Nanobody substitutions against a bacterial uracil-DNA glycosylase-like protein

The site on this bacterial uracil-DNA glycosylase-like domain-containing protein mixes exposed nonpolar side chains with a lysine, asparagines and a strand whose backbone can form hydrogen bonds. A binder has to cover the greasy parts while compensating any polar group that it takes out of water. All structures and outcomes here come from computational prediction, and none has been tested experimentally.

Target: MDKQFVSNNTIVTKMLKDPAIMAVAGNVGLVPSEGRIGAKVMFVGESPTKLNTELGRPFMGMGGSILNSILADSGLKRDDVYITNVVRWLVSEDPKDFKTAAEVCRKYLLEEIKMVRPRIIIALGKKPFEALTQKPINLRQDHGKVVTVEGYPVLATYHPNGLRYVRGGRRVVVGDILNSYQPS

Starting nanobody: QVQLQESGGGLVQPGGSLTLSCAASGYTDSDFLVGWFRQAPGKENEGVAAIEWSDGSTTYADSVKGRFTISRDNAKDTVYLRMNSLKPEDTAIYYCASIEVNYRTYTLRAYWGQGTQVTVSS

Computed backbone of the complex, before any changes:
């Protein structure tokens, strides 16, 4: 069977049966992760966009295009990495909605990490890093730092969608990745 | 159209027991779950238990495991939540919901009942 991308639907299938997810998510479409079990690098974003939900894929559209540029500049192929989000559905702009959703989703994210067994996790932004590590971060000061969660190193860096507000742009993220991960 | 009617709520002392019923009609698909949810004043909606209609498999919130049991009676189209060892923290409006799940598109659609009050106090 020819592949154009690899979807991993194991986690979202379990979430669809969990009353804790049902209570928080309401009427939603869940977006599966993309990538193979055994991928060495895992990228964790915060939540899907509307376009991601319509396509059933994470990091499509503008954010996806920027992520693809970061991958290329870091010597990584999208087919060789694992891409997921803390929350698997579109959340409102209310900050409490992301916090509530991330709390019920965290056990699934940890299960996914243990399933994939990456060498490094790239937390794309403050929200994914804090959801994973349960520790606050100031990215301006602390991007590039690595914290261990359940035996897995988690690198803090910027989310693609916020890079126009960051001096150095996507080169900062590329630098953070290359300083923490050697592809060979 | 699925229609849901909860009953069995009331006032009960701590340590007591209560059984909620959710009478459902209009079920036509085998790919759905029935769940119990609760909301205390000023608190977020909490999923309590769910049962898959087709095979009877169950899932429970950690806060109620060992104390609550969800079950079904297909002949009566009724789902039950038996609640034992009740605590004041269990005080809430309890909602039954029918959750339509599409495993090809990963979508949830919920149809909610009107709720029944459970009050646990001495």
């Amino acid at each position: 069977m020819d592949k154009q991308f690899v979807s991993n639907n194991t986690i979202v299938t379990k979430m669809l049966k969990d009353p804790a997810i049902m209570a928080v998510a309401g009427n939603v479409g869940l977006v599966p992760s993309e990538g193979r079990i055994g991928a060495k690098v895992m990228f964790v974003g915060e939540s899907p966009t509307k376009l991601n939900t319509e396509l059933g894929r994470p990091f499509m559209g503008m954010g996806g295009s920027i992520l693809n540029s970061i991958l290329a500049d870091s010597g990584l192929k999208r087919d060789d990495v694992y891409i997921t989000n803390v929350v698997r559905w579109l959340v409102s702009e209310d900050p409490k909605d992301f916090k509530t959703a991330a709390e019920v989703c965290r056990k699934y994210l940890l299960e996914e990490i243990k399933m994939v067994r990456p060498r490094i996790i790239i937390a794309l932004g403050k929200k994914p890093f804090e959801a994973l590590t349960q520790k606050p971060i100031n990215l301006r000061q602390d991007h590039g730092k690595v914290v261990t969660v359940e035996g897995y190193p988690v690198l803090a860096t910027y989310h693609p969608n916020g890079l126009r507000y960051v001096r150095g742009g996507r080169r900062v993220v590329v630098g953070d990745i290359l300083n923490s991960y050697q592809p060979s | 159209q699925v229609q849901l009617q909860e009953s069995g709520g009331g006032l009960v002392q701590p340590g007591g027991s209560l059984t909620l019923s959710c009478a459902a009609s209009g079920y036509t698909d085998s790919d759905f779950l029935v769940g119990w949810f609760r909301q205390a004043p000023g608190k977020e909606n909490e999923g309590v238990a769910a049962i898959e209609w087709s095979d009877g498999s169950t899932t429970y919130a950690d806060s109620v495991k060992g104390r609550f049991t969800i079950s079904r009676d297909n002949a009566k189209d009724t789902v039950y939540l038996r609640m034992n060892s009740l605590k004041p923290e269990d005080t809430a409006i309890y909602y039954c919901a029918s959750i339509e799940v599409n495993y090809r598109t990963y979508t949830l659609r919920a149809y909610w009942g009107q709720g029944t009050q459970v009050t646990v106090s001495s």

Numbering is sequential along each chain, without an antibody scheme. At the start, the binder's CDR3 covers target Leu16 and pairs with the backbone of target Val28 and Leu30, while CDR2 and the framework meet the helix bearing target Pro19, Met22 and Ala23. Substitutions are always in the binder. Each mutant is compared with the parent, the leading design at that point.

Mutant 1. The CDR3 substitutions p.Val101Ile and p.Ala110Met change a valine that rests on target Leu16 and an alanine with a backbone hydrogen bond to target Asn27. The mutant is far superior by the score and becomes the parent. Ile101 stays on Leu16, and Met110 keeps the bond while reaching target Met22 and Gly26. Binder Leu33 leaves Met22 and now lies against target Lys17. Extra nonpolar burial is the likely benefit, though the shares of the two substitutions are unknown.

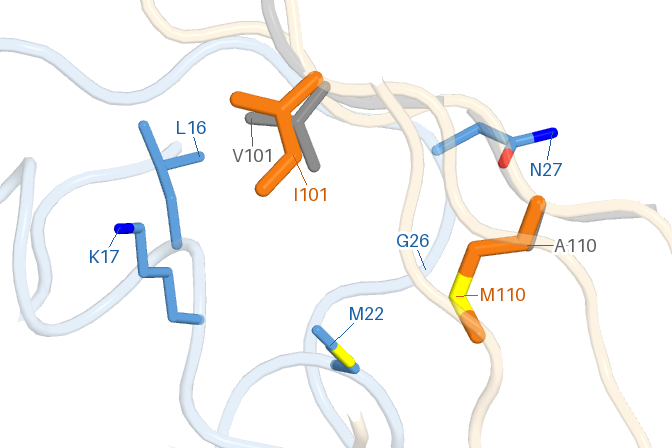
Substitutions p.Val101Ile and p.Ala110Met near target Leu16, Met22, Gly26 and Asn27, with old side chains gray, new ones orange and target residues blue. The close-ups each come from a single predicted structure, whose polar contacts are dashed; the text goes by what most predictions agree on, which may be fewer bonds.

Mutant 2. Next come p.Tyr103Ser and p.Leu108Asn in CDR3. Tyr103 lies across target Thr13, Leu16 and Lys17, and Leu108 touches Leu16 while pairing backbones with target Val28. By the score, the result is inferior. Ser103 has no lasting contact, Asn108 only grazes the surface, and binder Met110 leaves target Gly26. These polar replacements probably leave Leu16 poorly covered.

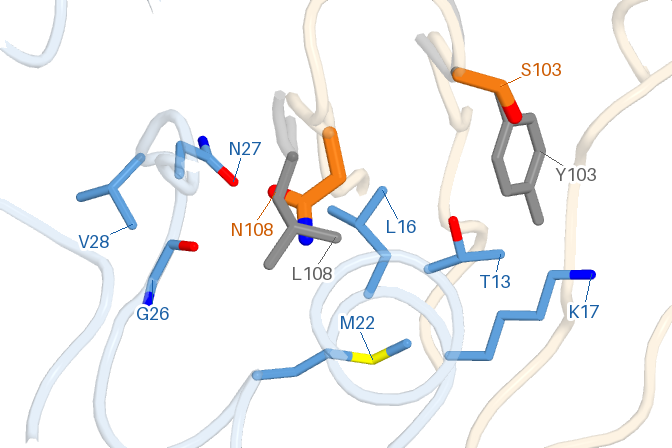
Substitutions p.Tyr103Ser and p.Leu108Asn near target Thr13, Leu16, Lys17 and Val28.

Mutant 3. This mutant pairs p.Ile99Thr with p.Tyr106Phe in CDR3. Ile99 contacts target Met22. Tyr106 nestles among target Asn9, Val12, Leu16, Leu30 and Pro32, hydrogen-bonding to Asn9 and, backbone to backbone, to Leu30. The pair is inferior by the score. Phe106 keeps everything except the Asn9 bond, and Thr99 still meets Met22, as binder Leu33 does again. The missing tyrosine hydroxyl or the more polar residue beside Met22 could be responsible.

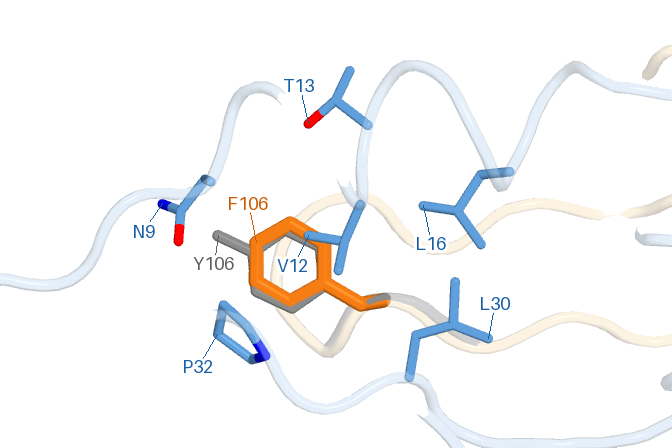
Substitution p.Tyr106Phe among target Asn9, Val12, Leu16, Leu30 and Pro32.

Mutant 4. In CDR1, p.Leu33Thr replaces the leucine beside target Lys17, while p.Leu108Ile alters the residue touching target Leu16 and Val28. The score places this mutant as inferior to the parent. Ile108 preserves the leucine's contacts, but Thr33 merely brushes target Met22. Binder Thr59 gains a hydrogen bond to the Lys17 backbone, and binder Glu52 loses its salt bridge to that lysine. The contacts single out no clear cause, and branching nearer the backbone may simply fit less well at 108.

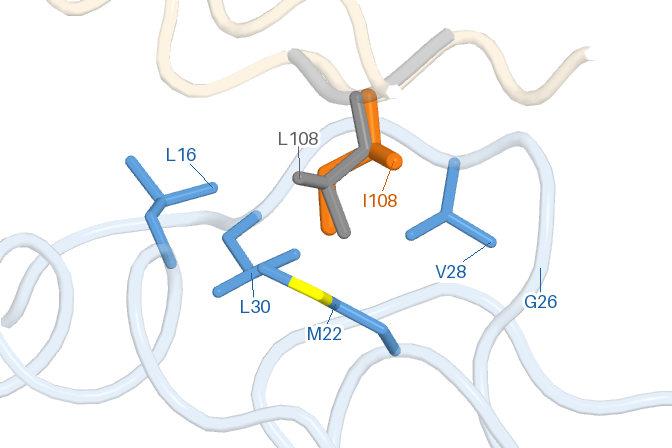
Substitution p.Leu108Ile near target Leu16, Met22, Val28 and Leu30.

Mutant 5. With p.Leu33Phe and p.Tyr106Trp, larger side chains replace the leucine at target Lys17 and the tyrosine bonded to target Asn9. This combination is inferior by the score. Phe33 touches Lys17 and target Met22. Trp106 retains the tyrosine's neighbors and backbone pairing but lacks the Asn9 bond. As with Phe106, this suggests that an aromatic ring does only part of the tyrosine's work, although Phe33 may also contribute.

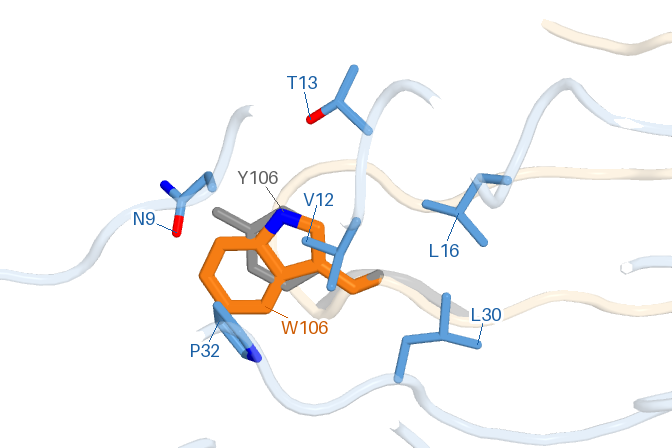
Substitution p.Tyr106Trp among target Asn9, Val12, Leu16, Leu30 and Pro32.

Mutant 6. The substitutions p.Ile101Met and p.Tyr106Asn change two residues that share target Leu16, the tyrosine also reaching target Val12, Leu30 and Pro32. By the score the mutant is far inferior. It has no reliable predicted placement, so new contacts cannot be read. Asparagine is probably too short and polar to replace the ring, and flexible methionine may add to the loss.

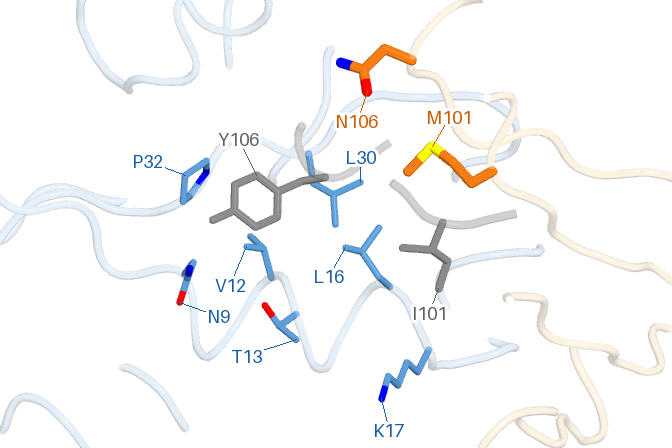
Substitutions p.Ile101Met and p.Tyr106Asn laid onto the parent's pose, near target Asn9, Val12, Leu16 and Leu30.

Mutant 7. Here p.Leu33Ile changes the leucine against target Lys17, and p.Thr105Asn changes a CDR3 threonine that skims target Leu30. The mutant is about level by the score, and the parent stays. Ile33 touches Lys17 and target Met22, while Asn105 remains as peripheral as the threonine. Both positions seem to tolerate these conservative changes, and an added contact need not bring a gain.

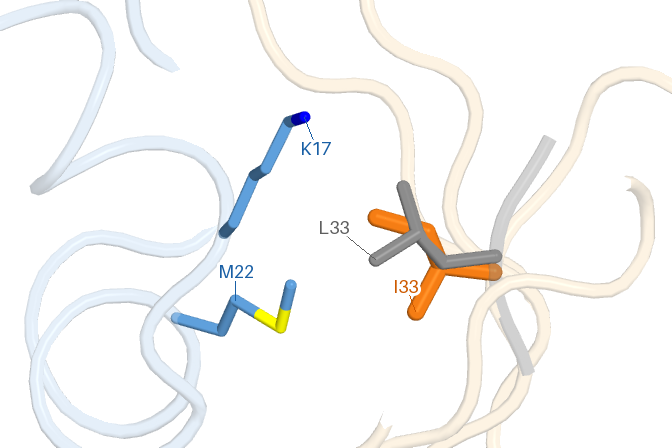
Substitution p.Leu33Ile beside target Lys17 and Met22.

Mutant 8. The pair p.Ile99Leu and p.Tyr106Lys replaces the isoleucine on target Met22 and the ring lodged between target Asn9 and Leu30. It proves far inferior by the score, with no dependable binding arrangement. Lysine would bring a charge into largely nonpolar surroundings, a plausible cause, but the altered shape at 99 cannot be cleared.

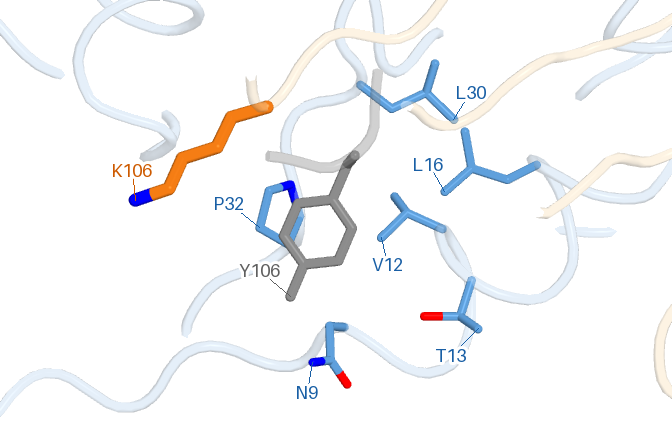
Substitution p.Tyr106Lys laid onto the parent's pose, among target Asn9, Val12, Leu16, Leu30 and Pro32.

Mutant 9. Ile101, which contacts target Leu16, and Thr105, at the fringe of target Leu30, undergo p.Ile101Trp and p.Thr105Val. The outcome is far inferior by the score, and the position of the binder becomes uncertain. Since 105 makes little contact and has tolerated asparagine, the likelier problem is a bulky indole where a compact side chain fitted.

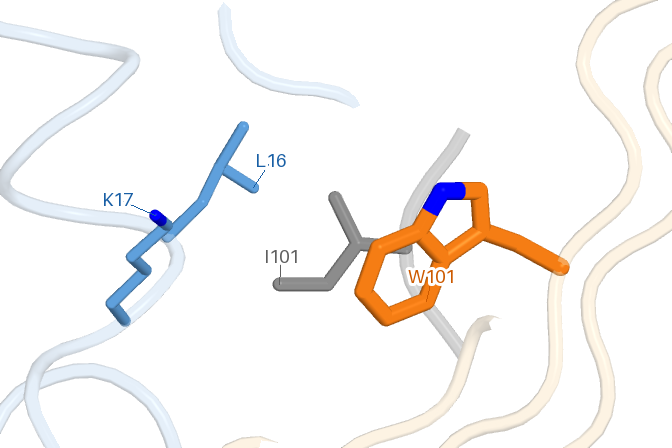
Substitution p.Ile101Trp laid onto the parent's pose, beside target Leu16 and Lys17.

Mutant 10. In CDR2, p.Glu52Ser replaces the salt-bridge partner of target Lys17, and p.Ile101Tyr replaces the isoleucine on target Leu16. This mutant is far inferior by the score and yields no trustworthy complex. Tyrosine may crowd position 101, as suspected for tryptophan, while serine offers Lys17 neither a countercharge nor much surface.

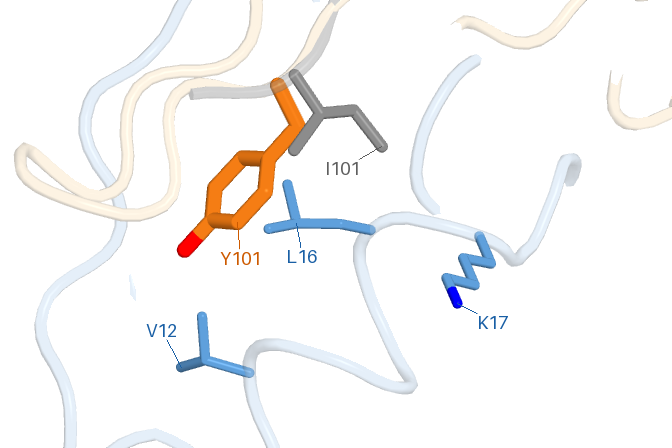
Substitution p.Ile101Tyr near target Val12, Leu16 and Lys17.

Mutant 11. The substitutions p.Leu33Glu and p.Met110His affect the leucine next to target Lys17 and the methionine over target Met22 and Gly26. The score marks the result as far inferior, and the docking is too uncertain to interpret. Histidine is stiffer and more polar than methionine, and Glu33 would put a second acid near binder Glu52. Either could be unwelcome beside Met22.

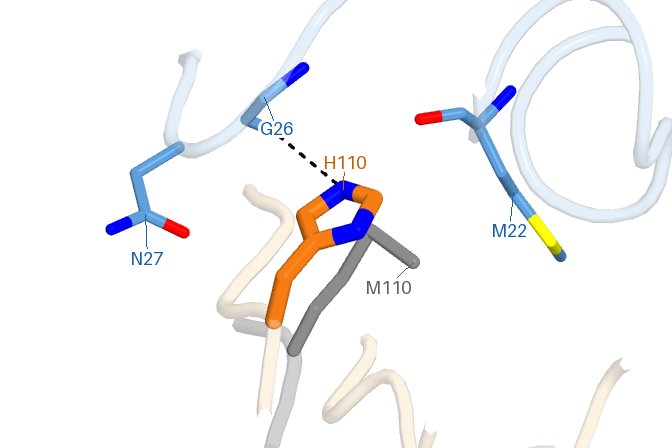
Substitution p.Met110His near target Met22, Gly26 and Asn27.

Mutant 12. This time p.Ile99Arg, at the contact with target Met22, accompanies p.Tyr103Ser, at the ring spanning target Thr13, Leu16 and Lys17. The mutant is far inferior by the score. Arg99 still touches Met22 and hydrogen-bonds to the Leu16 backbone, but Ser103 loses steady contact. Binder Leu33 shifts from Lys17 to Met22, binder Ala50 leaves target Pro19, and the Glu52 salt bridge disappears. The new bond apparently cannot repay the lost ring and the cost of a charge near Met22.

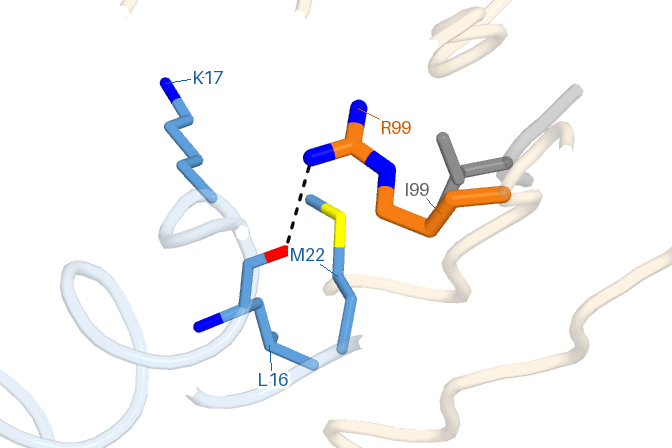
Substitution p.Ile99Arg near target Leu16, Lys17 and Met22.

Mutant 13. Combining p.Ile99Leu with p.Leu108Asn alters the isoleucine on target Met22 and the leucine at target Leu16 and Val28. By the score this is far inferior, and no convincing pose emerges. Asn108 probably removes nonpolar cover again. Both mutants carrying Leu99 lack a reliable pose, so isoleucine's shape may matter too, though neither isolates it.

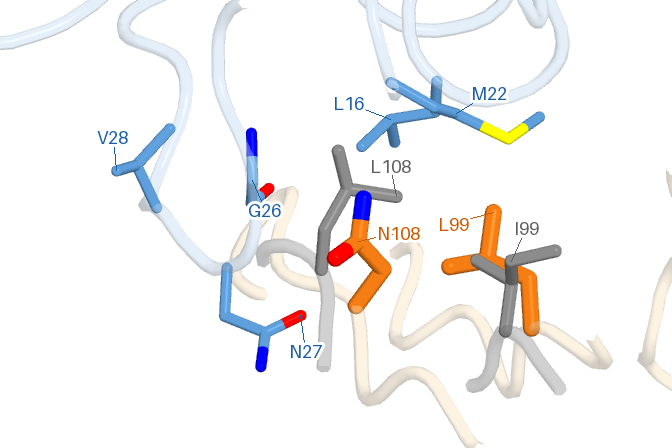
Substitutions p.Ile99Leu and p.Leu108Asn near target Leu16, Met22 and Val28.

Mutant 14. With p.Tyr103Gly and p.Tyr106Arg, both tyrosines touching target Leu16 are replaced, along with their side-chain contacts to target Thr13 and Asn9, respectively. The mutant comes out far inferior by the score, and its placement is unresolved. Glycine supplies no side chain and arginine is charged, so much of the nonpolar cover on this helix is presumably lost.

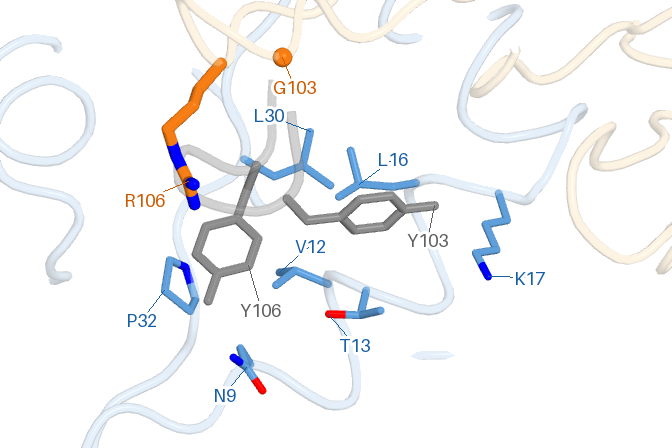
Substitutions p.Tyr103Gly and p.Tyr106Arg laid onto the parent's pose, near target Asn9, Thr13, Leu16 and Leu30.

Mutant 15. The substitutions p.Leu33Ala and p.Glu52Phe change two neighbors of target Lys17, the leucine that leans on it and the glutamate that pairs with its charge. The mutant is superior by the score and becomes the parent. Phe52 lies against Lys17 and target Met22, while Ala33 makes no persistent contact. Binder Thr59 hydrogen-bonds to the Lys17 backbone, and binder Ala50 leaves target Pro19. Covering the methionine and the lysine's hydrocarbon stem may be worth more than an exposed salt bridge, with alanine perhaps making room for the ring.

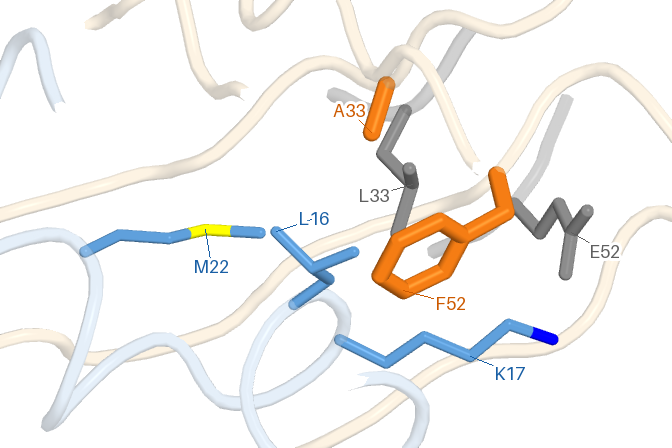
Substitutions p.Leu33Ala and p.Glu52Phe near target Leu16, Lys17 and Met22.

Mutant 16. In CDR2, p.Ala50Val changes an alanine now without steady contact, and p.Thr59Pro changes the threonine bonded to the backbone of target Lys17. Superior by the score, this mutant is carried forward as the parent. Val50 meets target Pro19 and Met22, and Pro59 rests against Pro19. In the binder's framework, Asn45 gains a hydrogen bond to the backbone of target Ala23, while Phe37 leaves Pro19. A closer nonpolar fit around Pro19 probably helps offset the lost threonine bond, though the credit is joint.

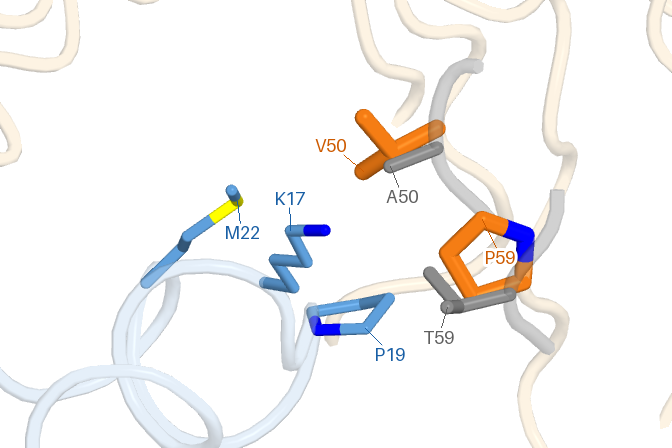
Substitutions p.Ala50Val and p.Thr59Pro near target Lys17, Pro19 and Met22.

Mutant 17. The pair p.Tyr103Gly and p.Leu108Lys replaces the ring over target Thr13, Leu16 and Lys17 and a leucine that now touches Leu16 and target Met22 while pairing with target Val28. The result is far inferior by the score. Gly103 has no stable contact. Lys108 still reaches Leu16 and Met22 and bonds to the backbone of target Gly26, but the Val28 pairing is gone, and binder Met110 leaves Gly26. Losing both the ring and this strand pairing likely outweighs the new bond.

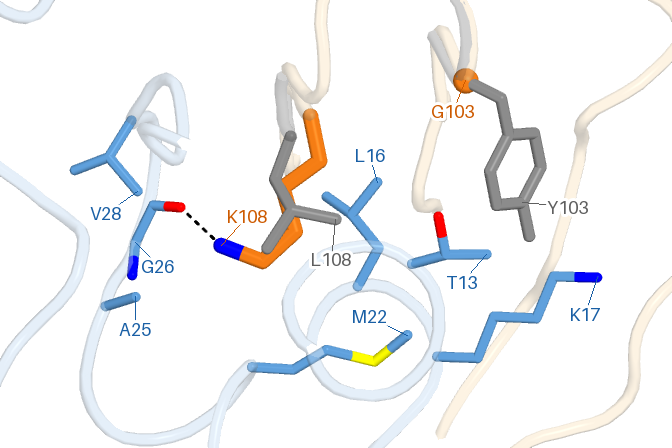
Substitutions p.Tyr103Gly and p.Leu108Lys near target Thr13, Leu16, Met22, Gly26 and Val28.

Mutant 18. Here p.Phe52Trp enlarges the ring on target Lys17 and Met22, and p.Thr107Asn changes the CDR3 threonine against target Gly29. The score shows the mutant to be inferior. Trp52 keeps the same partners, whereas Asn107 makes only glancing contacts. Binder Val50, Tyr103 and Leu108 lose touch with target Met22, Lys17 and Leu16, respectively. The larger ring may push the surfaces apart, or asparagine may unsettle the strand.

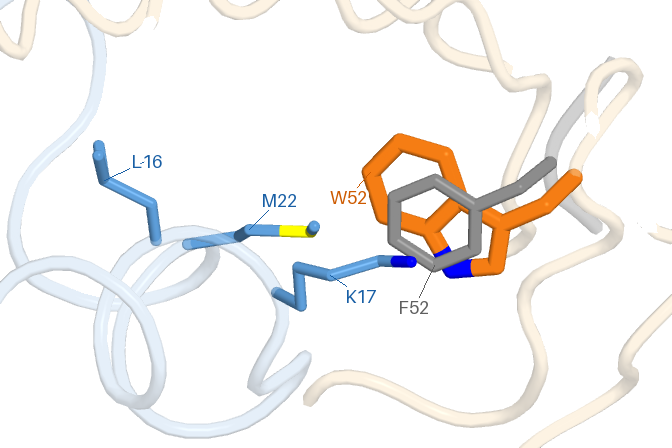
Substitution p.Phe52Trp beside target Leu16, Lys17 and Met22.

The best design overall is mutant 16, which carries p.Leu33Ala, p.Ala50Val, p.Glu52Phe, p.Thr59Pro, p.Val101Ile and p.Ala110Met. It is far superior to the starting nanobody by the score, and its interface is predicted with confidence.

Final nanobody: QVQLQESGGGLVQPGGSLTLSCAASGYTDSDFAVGWFRQAPGKENEGVAVIFWSDGSTPYADSVKGRFTISRDNAKDTVYLRMNSLKPEDTAIYYCASIEINYRTYTLRMYWGQGTQVTVSS

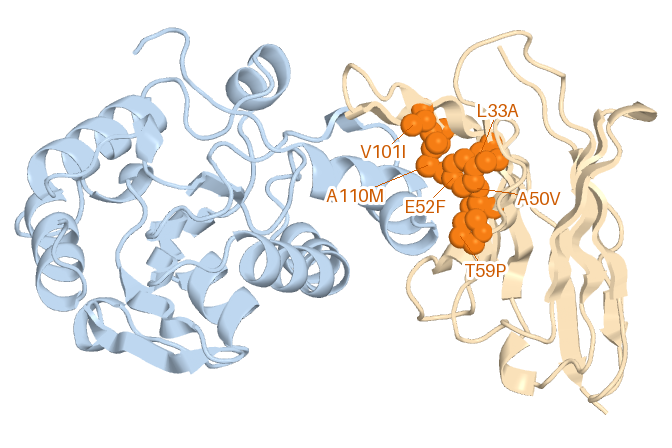
The whole final complex, with the target pale blue, the binder pale orange and side chains that differ from the start as orange spheres.

The predictions favor a binder that covers target Leu16, Pro19 and Met22 with well-fitted nonpolar side chains and pairs its CDR3 backbone with target Val28 and Leu30. Because substitutions come in pairs, each preference is an inference. Around Leu16, the favored binder residues are compact Ile101, aromatic Tyr103, Leu108 and Tyr106, which adds a hydrogen bond to target Asn9. Around Met22 and Pro19, they are Ile99, Met110, Val50, Pro59 and Phe52, the last accompanied by a small residue at 33. Binder Thr107 lies against target Gly29, and framework Phe37 and Asn45 meet target Ala23. Position 105 appears more permissive, and a salt bridge to target Lys17 appears dispensable when a ring covers its stem.

The predictions argue against long or bulky side chains at 101, tiny ones at 103, polar or charged ones at 99, 108 and 110, and any of the tested replacements for Tyr106. They also caution against enlarging a ring that already fits, or giving up nonpolar cover and strand pairing for an isolated new hydrogen bond.